# A nanobody against F165, one round at a time

The target was the bacterial protein F165, possibly just one domain of it: MTGRQDIVVSDDQIQVVVNRQNSQRPQQLYRNLQRLGIRNVHFIPLLEHDRNGMLTEDSLCSADWGRFLNSVFDIWVREDIQRISVRLFG

The starting binder was a 118-residue nanobody: EVQLQESGGGLVQAGGSLRLSCAASGSLDNFDLLGWYRQAPGKQREVVAVILGDGAALYVDSVKGRFTISRDNAKNTVYLQMNSLKPEDTAVYYCNVDDDDDGDRNEWGKGTLVTVSS

The site combined a strand, a helix and nearby loops. Binder Tyr59 and Asp61 made backbone hydrogen bonds to target Gln15 and Gln13, while binder Leu58 lay against Ile14 and Val16 on the target strand. Binder Leu33, Val50 and Leu52 met the helix carrying target Asn32, Arg35 and Leu36, and binder Asp32, Asp98 and Asp100 formed salt bridges with that arginine. Numbering is sequential along each chain and follows no antibody scheme.

The structures and binding outcomes here were all computed, with no measurements behind them. In each round a script changed the incumbent, meaning the best design so far, which at first was the starting nanobody.

## Round 1: aspartate 98 to glycine, asparagine 106 to leucine

Changing aspartate 98 to glycine and asparagine 106 to leucine, both in CDR3, was likely a setback for predicted binding. Asp98 had paired with target Arg35, whereas Asn106 only grazed target Arg4. The variant could not be placed reliably on the target. I suspected the missing charge, though the pair could not be separated.

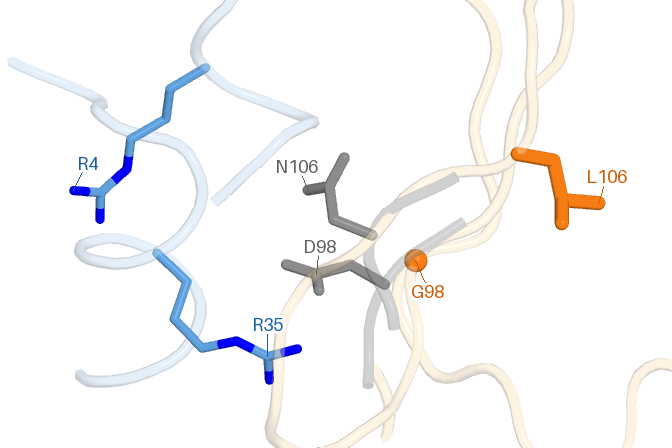
Binder Asp98 to glycine and Asn106 to leucine near target Arg4 and Arg35, with old side chains gray, new ones orange and target residues blue. Dashes in these pictures mark polar contacts in a single prediction; the description keeps to bonds found in a majority of the models.

## Round 2: leucine 33 to histidine

The way I saw it, leucine 33 to histidine in CDR1 was a loss for predicted binding. The leucine had rested against target Asn32, Arg35 and Leu36, and with histidine no dependable pose emerged. A rigid, polar ring may have fitted poorly against this stretch of helix.

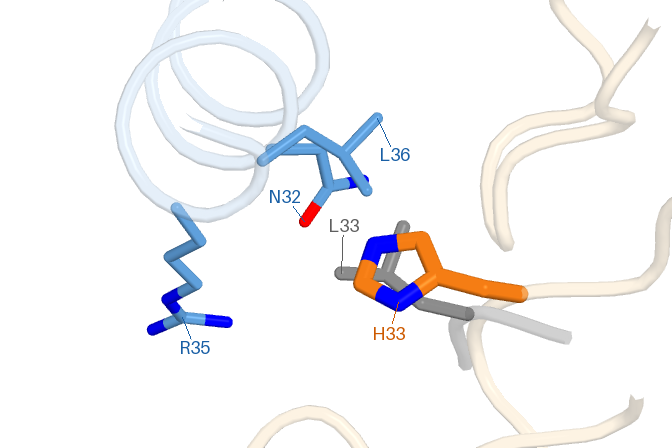
Binder Leu33 to histidine beside target Asn32, Arg35 and Leu36.

## Round 3: leucine 33 to proline, leucine 52 to methionine

With leucine 33 changed to proline and leucine 52 to methionine, predicted recognition was poorer than in the incumbent. Both leucines, one in CDR1 and one in CDR2, had touched target Asn32. Proline restricts the backbone and methionine is longer and more flexible than leucine, but the uncertain pose could not show which mattered.

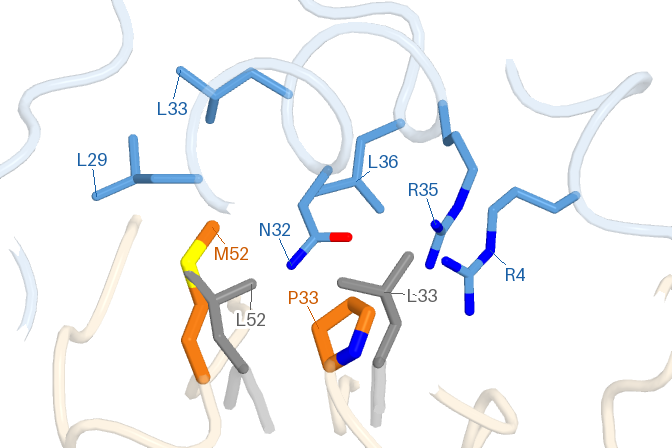
Binder Leu33 to proline and Leu52 to methionine, with target Arg4, Leu29, Asn32, Leu33, Arg35 and Leu36.

## Round 4: leucine 33 to proline, leucine 52 to valine

In the modelling, leucine 33 to proline with leucine 52 to valine appeared neutral, and the incumbent stayed. Pro33 kept only the contact with target Leu36, and Val52 still met target Asn32. Binder Asp32 gained hydrogen bonds to target Asn32 and Arg35, and binder Asp54 reached target Arg25, perhaps compensating. Only position 52 differed from the previous variant, so beside Pro33 the compact valine was better tolerated than methionine.

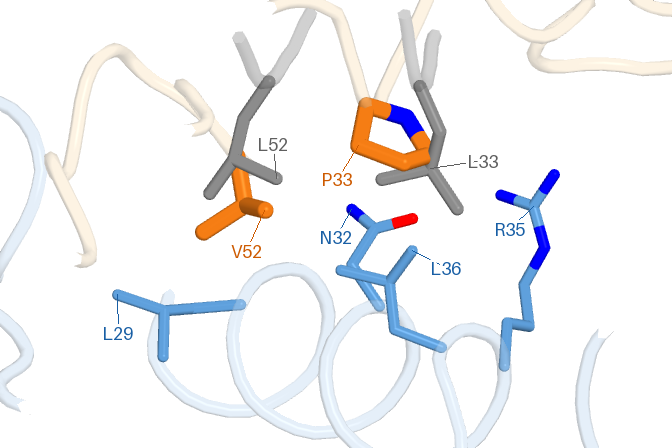
Binder Leu33 to proline and Leu52 to valine, with target Leu29, Asn32, Arg35 and Leu36.

## Round 5: leucine 58 to aspartate, asparagine 106 to histidine

The variant with leucine 58 to aspartate and asparagine 106 to histidine was compared with the incumbent, and its predicted binding was judged worse. No convincing complex formed. Leu58 in CDR2 had covered target Ile14 and Val16, where a carboxylate would shed water without finding a partner. That seemed the likelier cause, although His106 could have contributed.

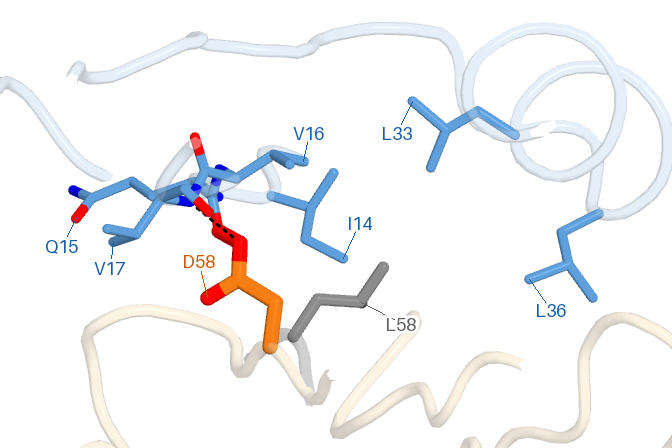
Binder Leu58 to aspartate near target Ile14, Gln15, Val16, Val17, Leu33 and Leu36.

## Round 6: leucine 33 to aspartate

Leucine 33 to aspartate was likely a wash for predicted binding, and was not kept. The leucine's packing against the helix gave way to salt bridges with target Arg4 and Arg35. Lying between hydrophobic and basic surfaces, this position could apparently trade one kind of contact for the other.

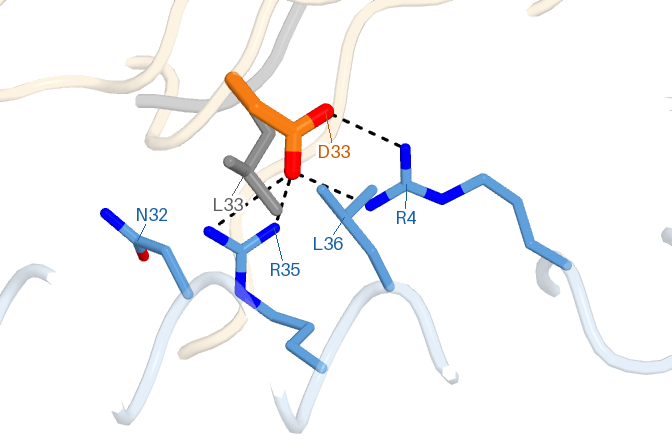
Binder Leu33 to aspartate with target Arg4, Asn32, Arg35 and Leu36.

## Round 7: asparagine 30 to lysine, aspartate 98 to phenylalanine

As I read the prediction, asparagine 30 to lysine with aspartate 98 to phenylalanine was a loss for binding. Asn30 in CDR1 had made no lasting contact, while Phe98 gave up the acid that paired with target Arg35. The pose became unreliable. Both changes made the binder less negative, which plausibly suited this arginine-bearing site poorly.

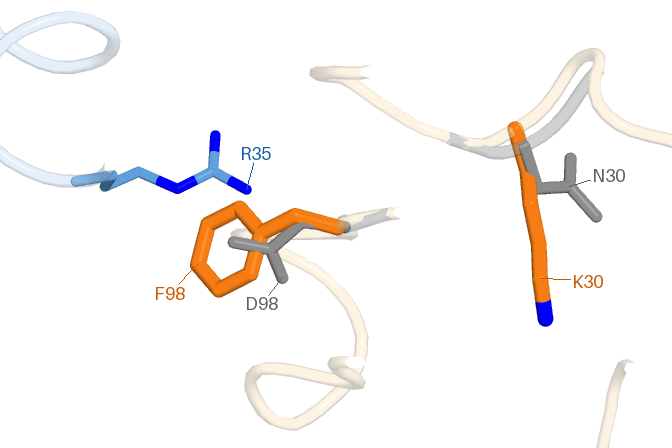
Binder Asp98 to phenylalanine and Asn30 to lysine, laid onto the earlier design's pose, with target Arg35.

## Round 8: aspartate 98 to glutamate

In the aspartate 98 to glutamate variant, modelled recognition was about equal to the incumbent's, so aspartate remained. The longer acid preserved the salt bridge to target Arg35, and also lay against and paired with target Arg4. The extra contact brought no clear benefit, suggesting that charge mattered more here than reach.

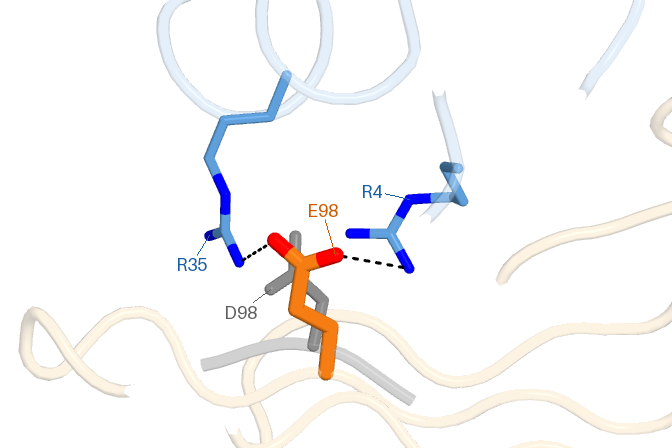
Binder Asp98 to glutamate with target Arg4 and Arg35.

## Round 9: leucine 58 to phenylalanine, aspartate 100 to tyrosine

By the calculation, leucine 58 to phenylalanine with aspartate 100 to tyrosine appeared to compromise binding. The variant had no trustworthy pose. Phenylalanine might have crowded the leucine's place against target Ile14 and Val16, while tyrosine removed a CDR3 salt bridge to target Arg35. Either could have been responsible.

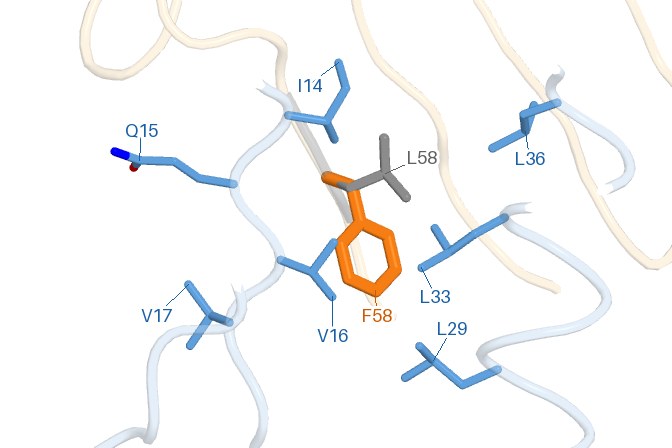
Binder Leu58 to phenylalanine, laid onto the earlier design's pose, with target Ile14, Gln15, Val16, Val17, Leu29, Leu33 and Leu36.

## Round 10: leucine 52 to asparagine, asparagine 106 to lysine

Set against the incumbent, the variant with leucine 52 to asparagine and asparagine 106 to lysine was predicted to bind worse. Its placement was uncertain. A polar amide replaced the leucine that had leaned on target Asn32, and a positive charge arrived near target Arg4. Lost packing and repulsion were both reasonable explanations.

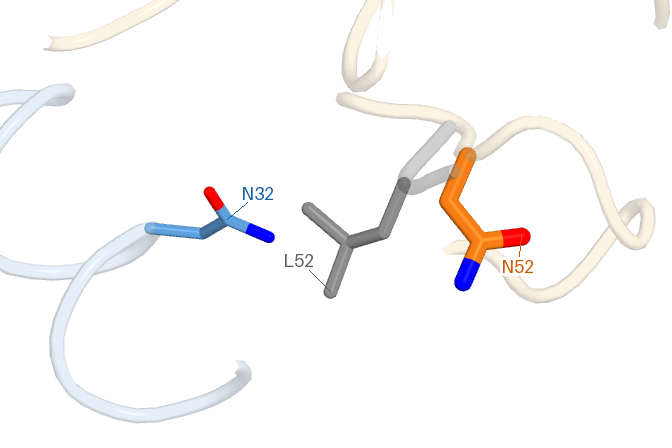
Binder Leu52 to asparagine, laid onto the earlier design's pose, beside target Asn32.

## Round 11: aspartate 54 to tyrosine, aspartate 104 to glycine

Aspartate 54 to tyrosine with aspartate 104 to glycine was likely an improvement in predicted binding, and this variant became the incumbent. In CDR2, Asp54 had touched only target Asn22. The tyrosine spread across target Asn22, Arg25 and Gln28 and hydrogen-bonded to Gln28, as suits a broad ring with a polar tip. In CDR3, Gly104 gave up only a glancing contact with target Arg4.

Binder Leu52 also gained a backbone hydrogen bond to target Asn32 and contact with target Leu33, and binder Asp98 reached target Ile7, while binder Arg45 lost its backbone bond to target Val8. The contacts pointed toward the tyrosine, but it was never tested alone.

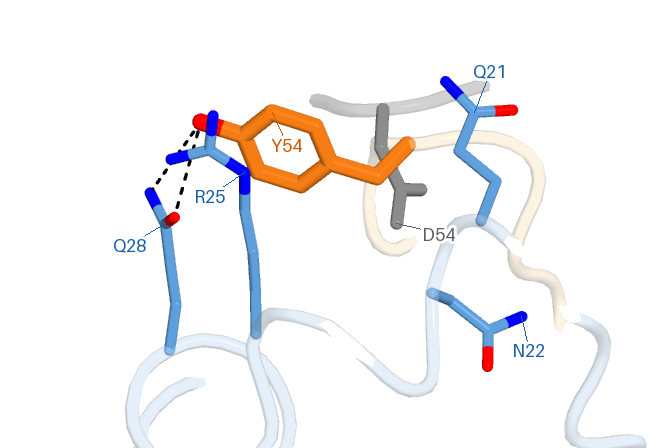
Binder Asp54 to tyrosine with target Gln21, Asn22, Arg25 and Gln28.

## Round 12: leucine 33 to alanine, aspartate 98 to proline

To my eye, leucine 33 to alanine with aspartate 98 to proline was a large loss for predicted binding. No credible pose survived. Alanine removed most of the side chain facing the target helix, and proline removed the acid that had met target Arg35 and Ile7. Stripping two partners from Arg35 at once may explain the size of the drop.

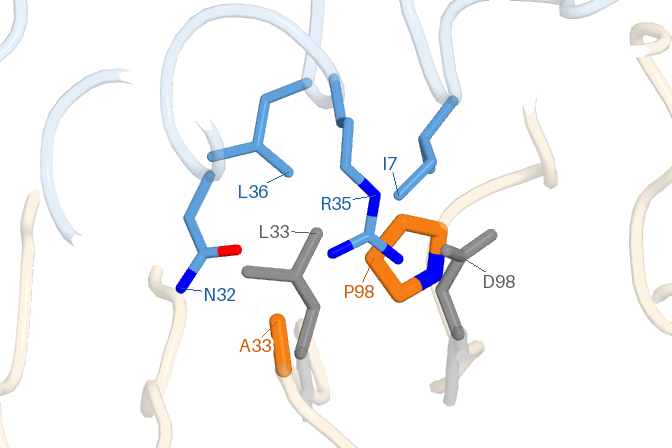
Binder Asp98 to proline and Leu33 to alanine, laid onto the earlier design's pose, with target Ile7, Asn32, Arg35 and Leu36.

## Round 13: tyrosine 59 to tryptophan, asparagine 106 to aspartate

With tyrosine 59 changed to tryptophan and asparagine 106 to aspartate, computed recognition was poorer than in the incumbent. Trp59 in CDR2 kept the backbone bond to target Gln15 and added packing against Gln15 and Val17 on that strand. Asp106 formed a salt bridge with target Arg4, where asparagine had only brushed target Ile7.

Elsewhere, binder Arg45 regained its bond to target Val8, but binder Tyr37 left that valine and binder Leu52 lost its hold on target Asn32 and Leu33. This mixture did not clearly explain the result.

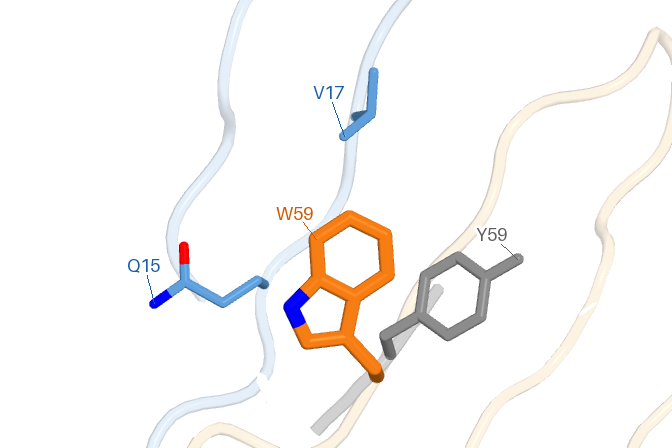
Binder Tyr59 to tryptophan beside target Gln15 and Val17.

## Round 14: alanine 57 to leucine

According to the model, alanine 57 to leucine appeared to boost binding, and it was carried forward. Ala57 in CDR2 had merely skimmed the target strand, whereas Leu57 made a backbone-to-backbone hydrogen bond with target Val17. Binder Leu58 settled onto target Val16 and left target Leu36, and binder Leu52 left target Leu33. Since the new bond used main-chain atoms, I inferred that leucine helped the segment line up with the target strand.

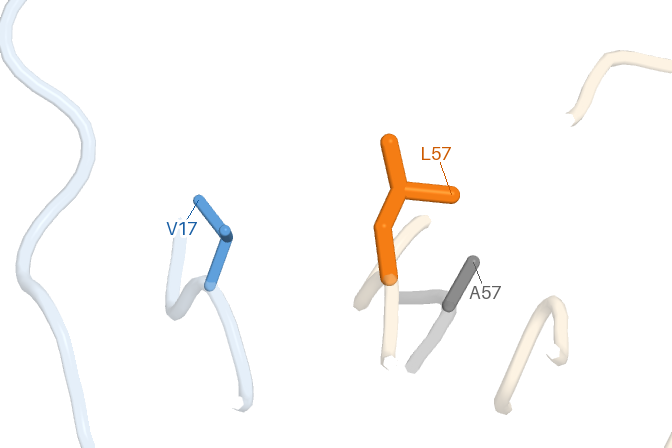
Binder Ala57 to leucine beside target Val17.

## Round 15: glycine 55 to tyrosine

The glycine 55 to tyrosine variant was weighed against the incumbent, and its expected binding was judged worse. Glycine had scarcely touched target Asn19 and Asn22, while the ring lay against target Asn19, Gln21 and Asp58. However, binder Leu52 came off target Leu29 and binder Tyr54 came off target Arg25. The CDR2 loop may have needed glycine's flexibility or small size to seat those neighbors.

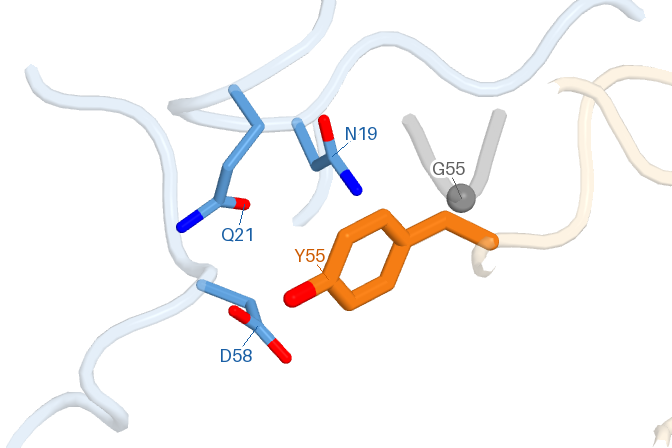
Binder Gly55 to tyrosine with target Asn19, Gln21 and Asp58.

## Round 16: glycine 53 to leucine, glycine 103 to aspartate

Glycine 53 to leucine with glycine 103 to aspartate was likely an improvement in predicted binding, and both changes were kept. Gly53 had been only marginally in contact. Leu53 lay against target Gln28 and made a backbone hydrogen bond to target Asn22, apparently filling unused space beside CDR2.

Position 103 had no persistent contact before or after, yet its CDR3 neighbors shifted. Binder Asp100 exchanged its salt bridge with target Arg35 for a hydrogen bond to target Asn32, and binder Asp101 gained a backbone bond to target Arg4. Either change could therefore have contributed.

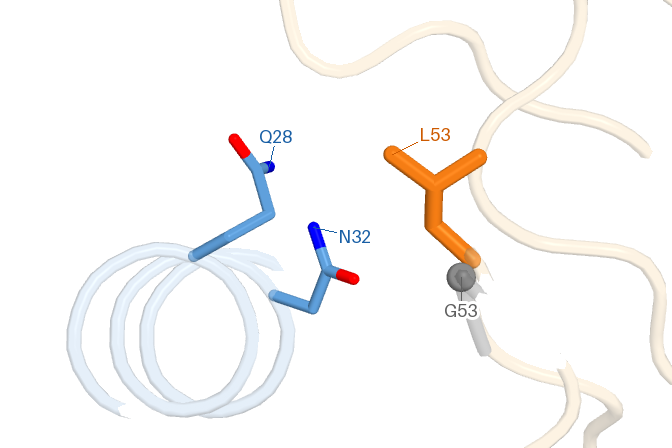
Binder Gly53 to leucine with target Gln28 and Asn32.

## Round 17: valine 50 to phenylalanine

As I saw it, valine 50 to phenylalanine in CDR2 was a loss for modelled binding. Both side chains touched target Leu36, but with phenylalanine the framework's Tyr37 lost target Ile7, Val8 and Leu36. New contacts from binder Leu52 and Leu53 to target Asn32, and from binder Tyr54 to target Gln21, did not make up for it. The ring probably pushed the hydrophobic cluster apart.

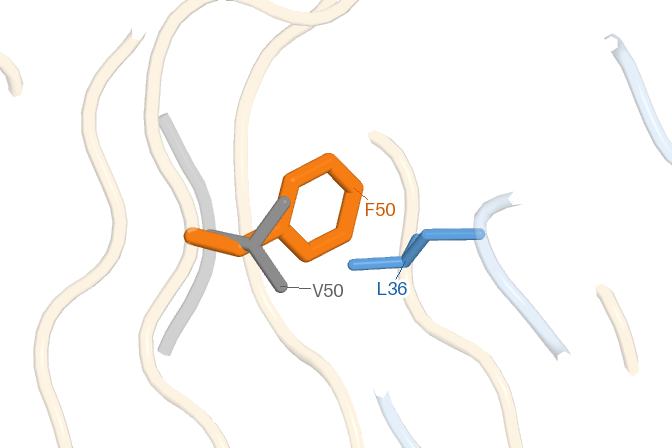
Binder Val50 to phenylalanine beside target Leu36.

## Round 18: leucine 57 to histidine, tyrosine 59 to histidine

With leucine 57 and tyrosine 59 both changed to histidine, predicted recognition was far poorer than in the incumbent. His57 retained the backbone bond to target Val17, but His59 lost the one to target Gln15 and hardly reached the strand. Binder Leu33 left target Arg35, and binder Tyr37 left target Val8 and Leu36. Although framework Gln44, Arg45 and Val47 picked up contacts with target Val8, the binder seemed to have shifted at the expense of its strand pairing.

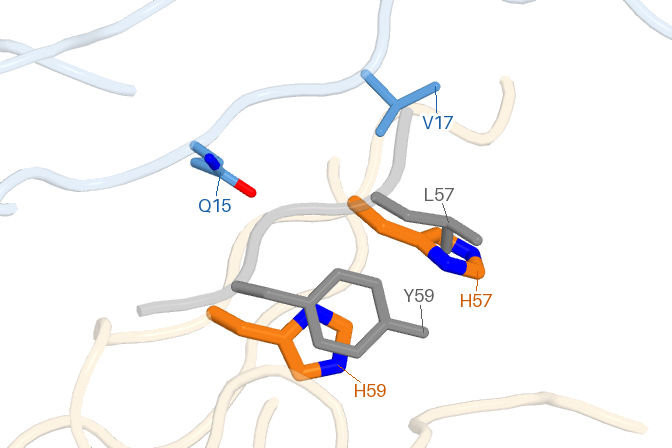
Binder Leu57 and Tyr59 to histidine beside target Gln15 and Val17.

## The final design

The best design came from round 16: EVQLQESGGGLVQAGGSLRLSCAASGSLDNFDLLGWYRQAPGKQREVVAVILLYGALLYVDSVKGRFTISRDNAKNTVYLQMNSLKPEDTAVYYCNVDDDDDDGRNEWGKGTLVTVSS

It differed from the start by Leu53, Tyr54 and Leu57 in CDR2 and Asp103 and Gly104 in CDR3. Its predicted binding was far better, and its interface was modelled with confidence, although binder Glu46 sat near the like charge of target Asp12.

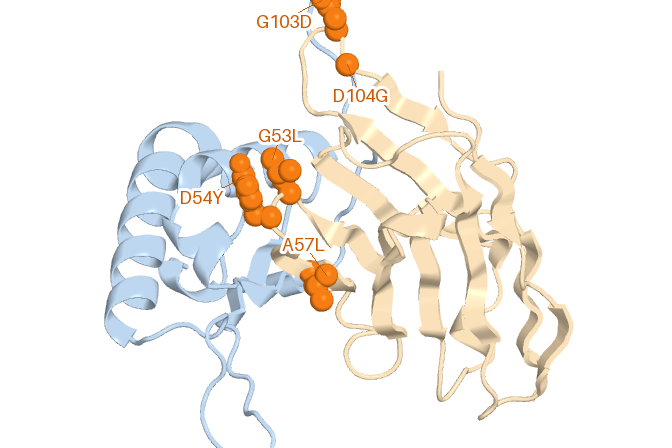
The whole final complex, with the target pale blue, the binder pale orange and the side chains that differ from the start as orange spheres.

## What the target wants

The predictions favored a binder that paired with the target strand, with the backbones of binder Leu57, Tyr59 and Asp61 bonding to target Val17, Gln15 and Gln13, and binder Leu58 covering target Ile14 and Val16. Around target Leu36 they favored a close hydrophobic fit from binder Leu33, Tyr37 and a small Val50, though position 33 also accepted aspartate. In CDR2, the best design had branched hydrophobic residues at 52 and 53, tyrosine at 54 reaching target Arg25, and glycine at 55. Facing target Arg4 and Arg35, the predictions favored an acid at binder position 98, with aspartate and glutamate about equal.

They disfavored histidine at binder position 33, phenylalanine at 50 and tyrosine at 55, each tested alone. Paired changes gave less certain warnings against removing the acid at 98 or replacing Leu58 or Tyr59. Added contacts were a poor guide by themselves, since several variants gained them while loosening the interface elsewhere.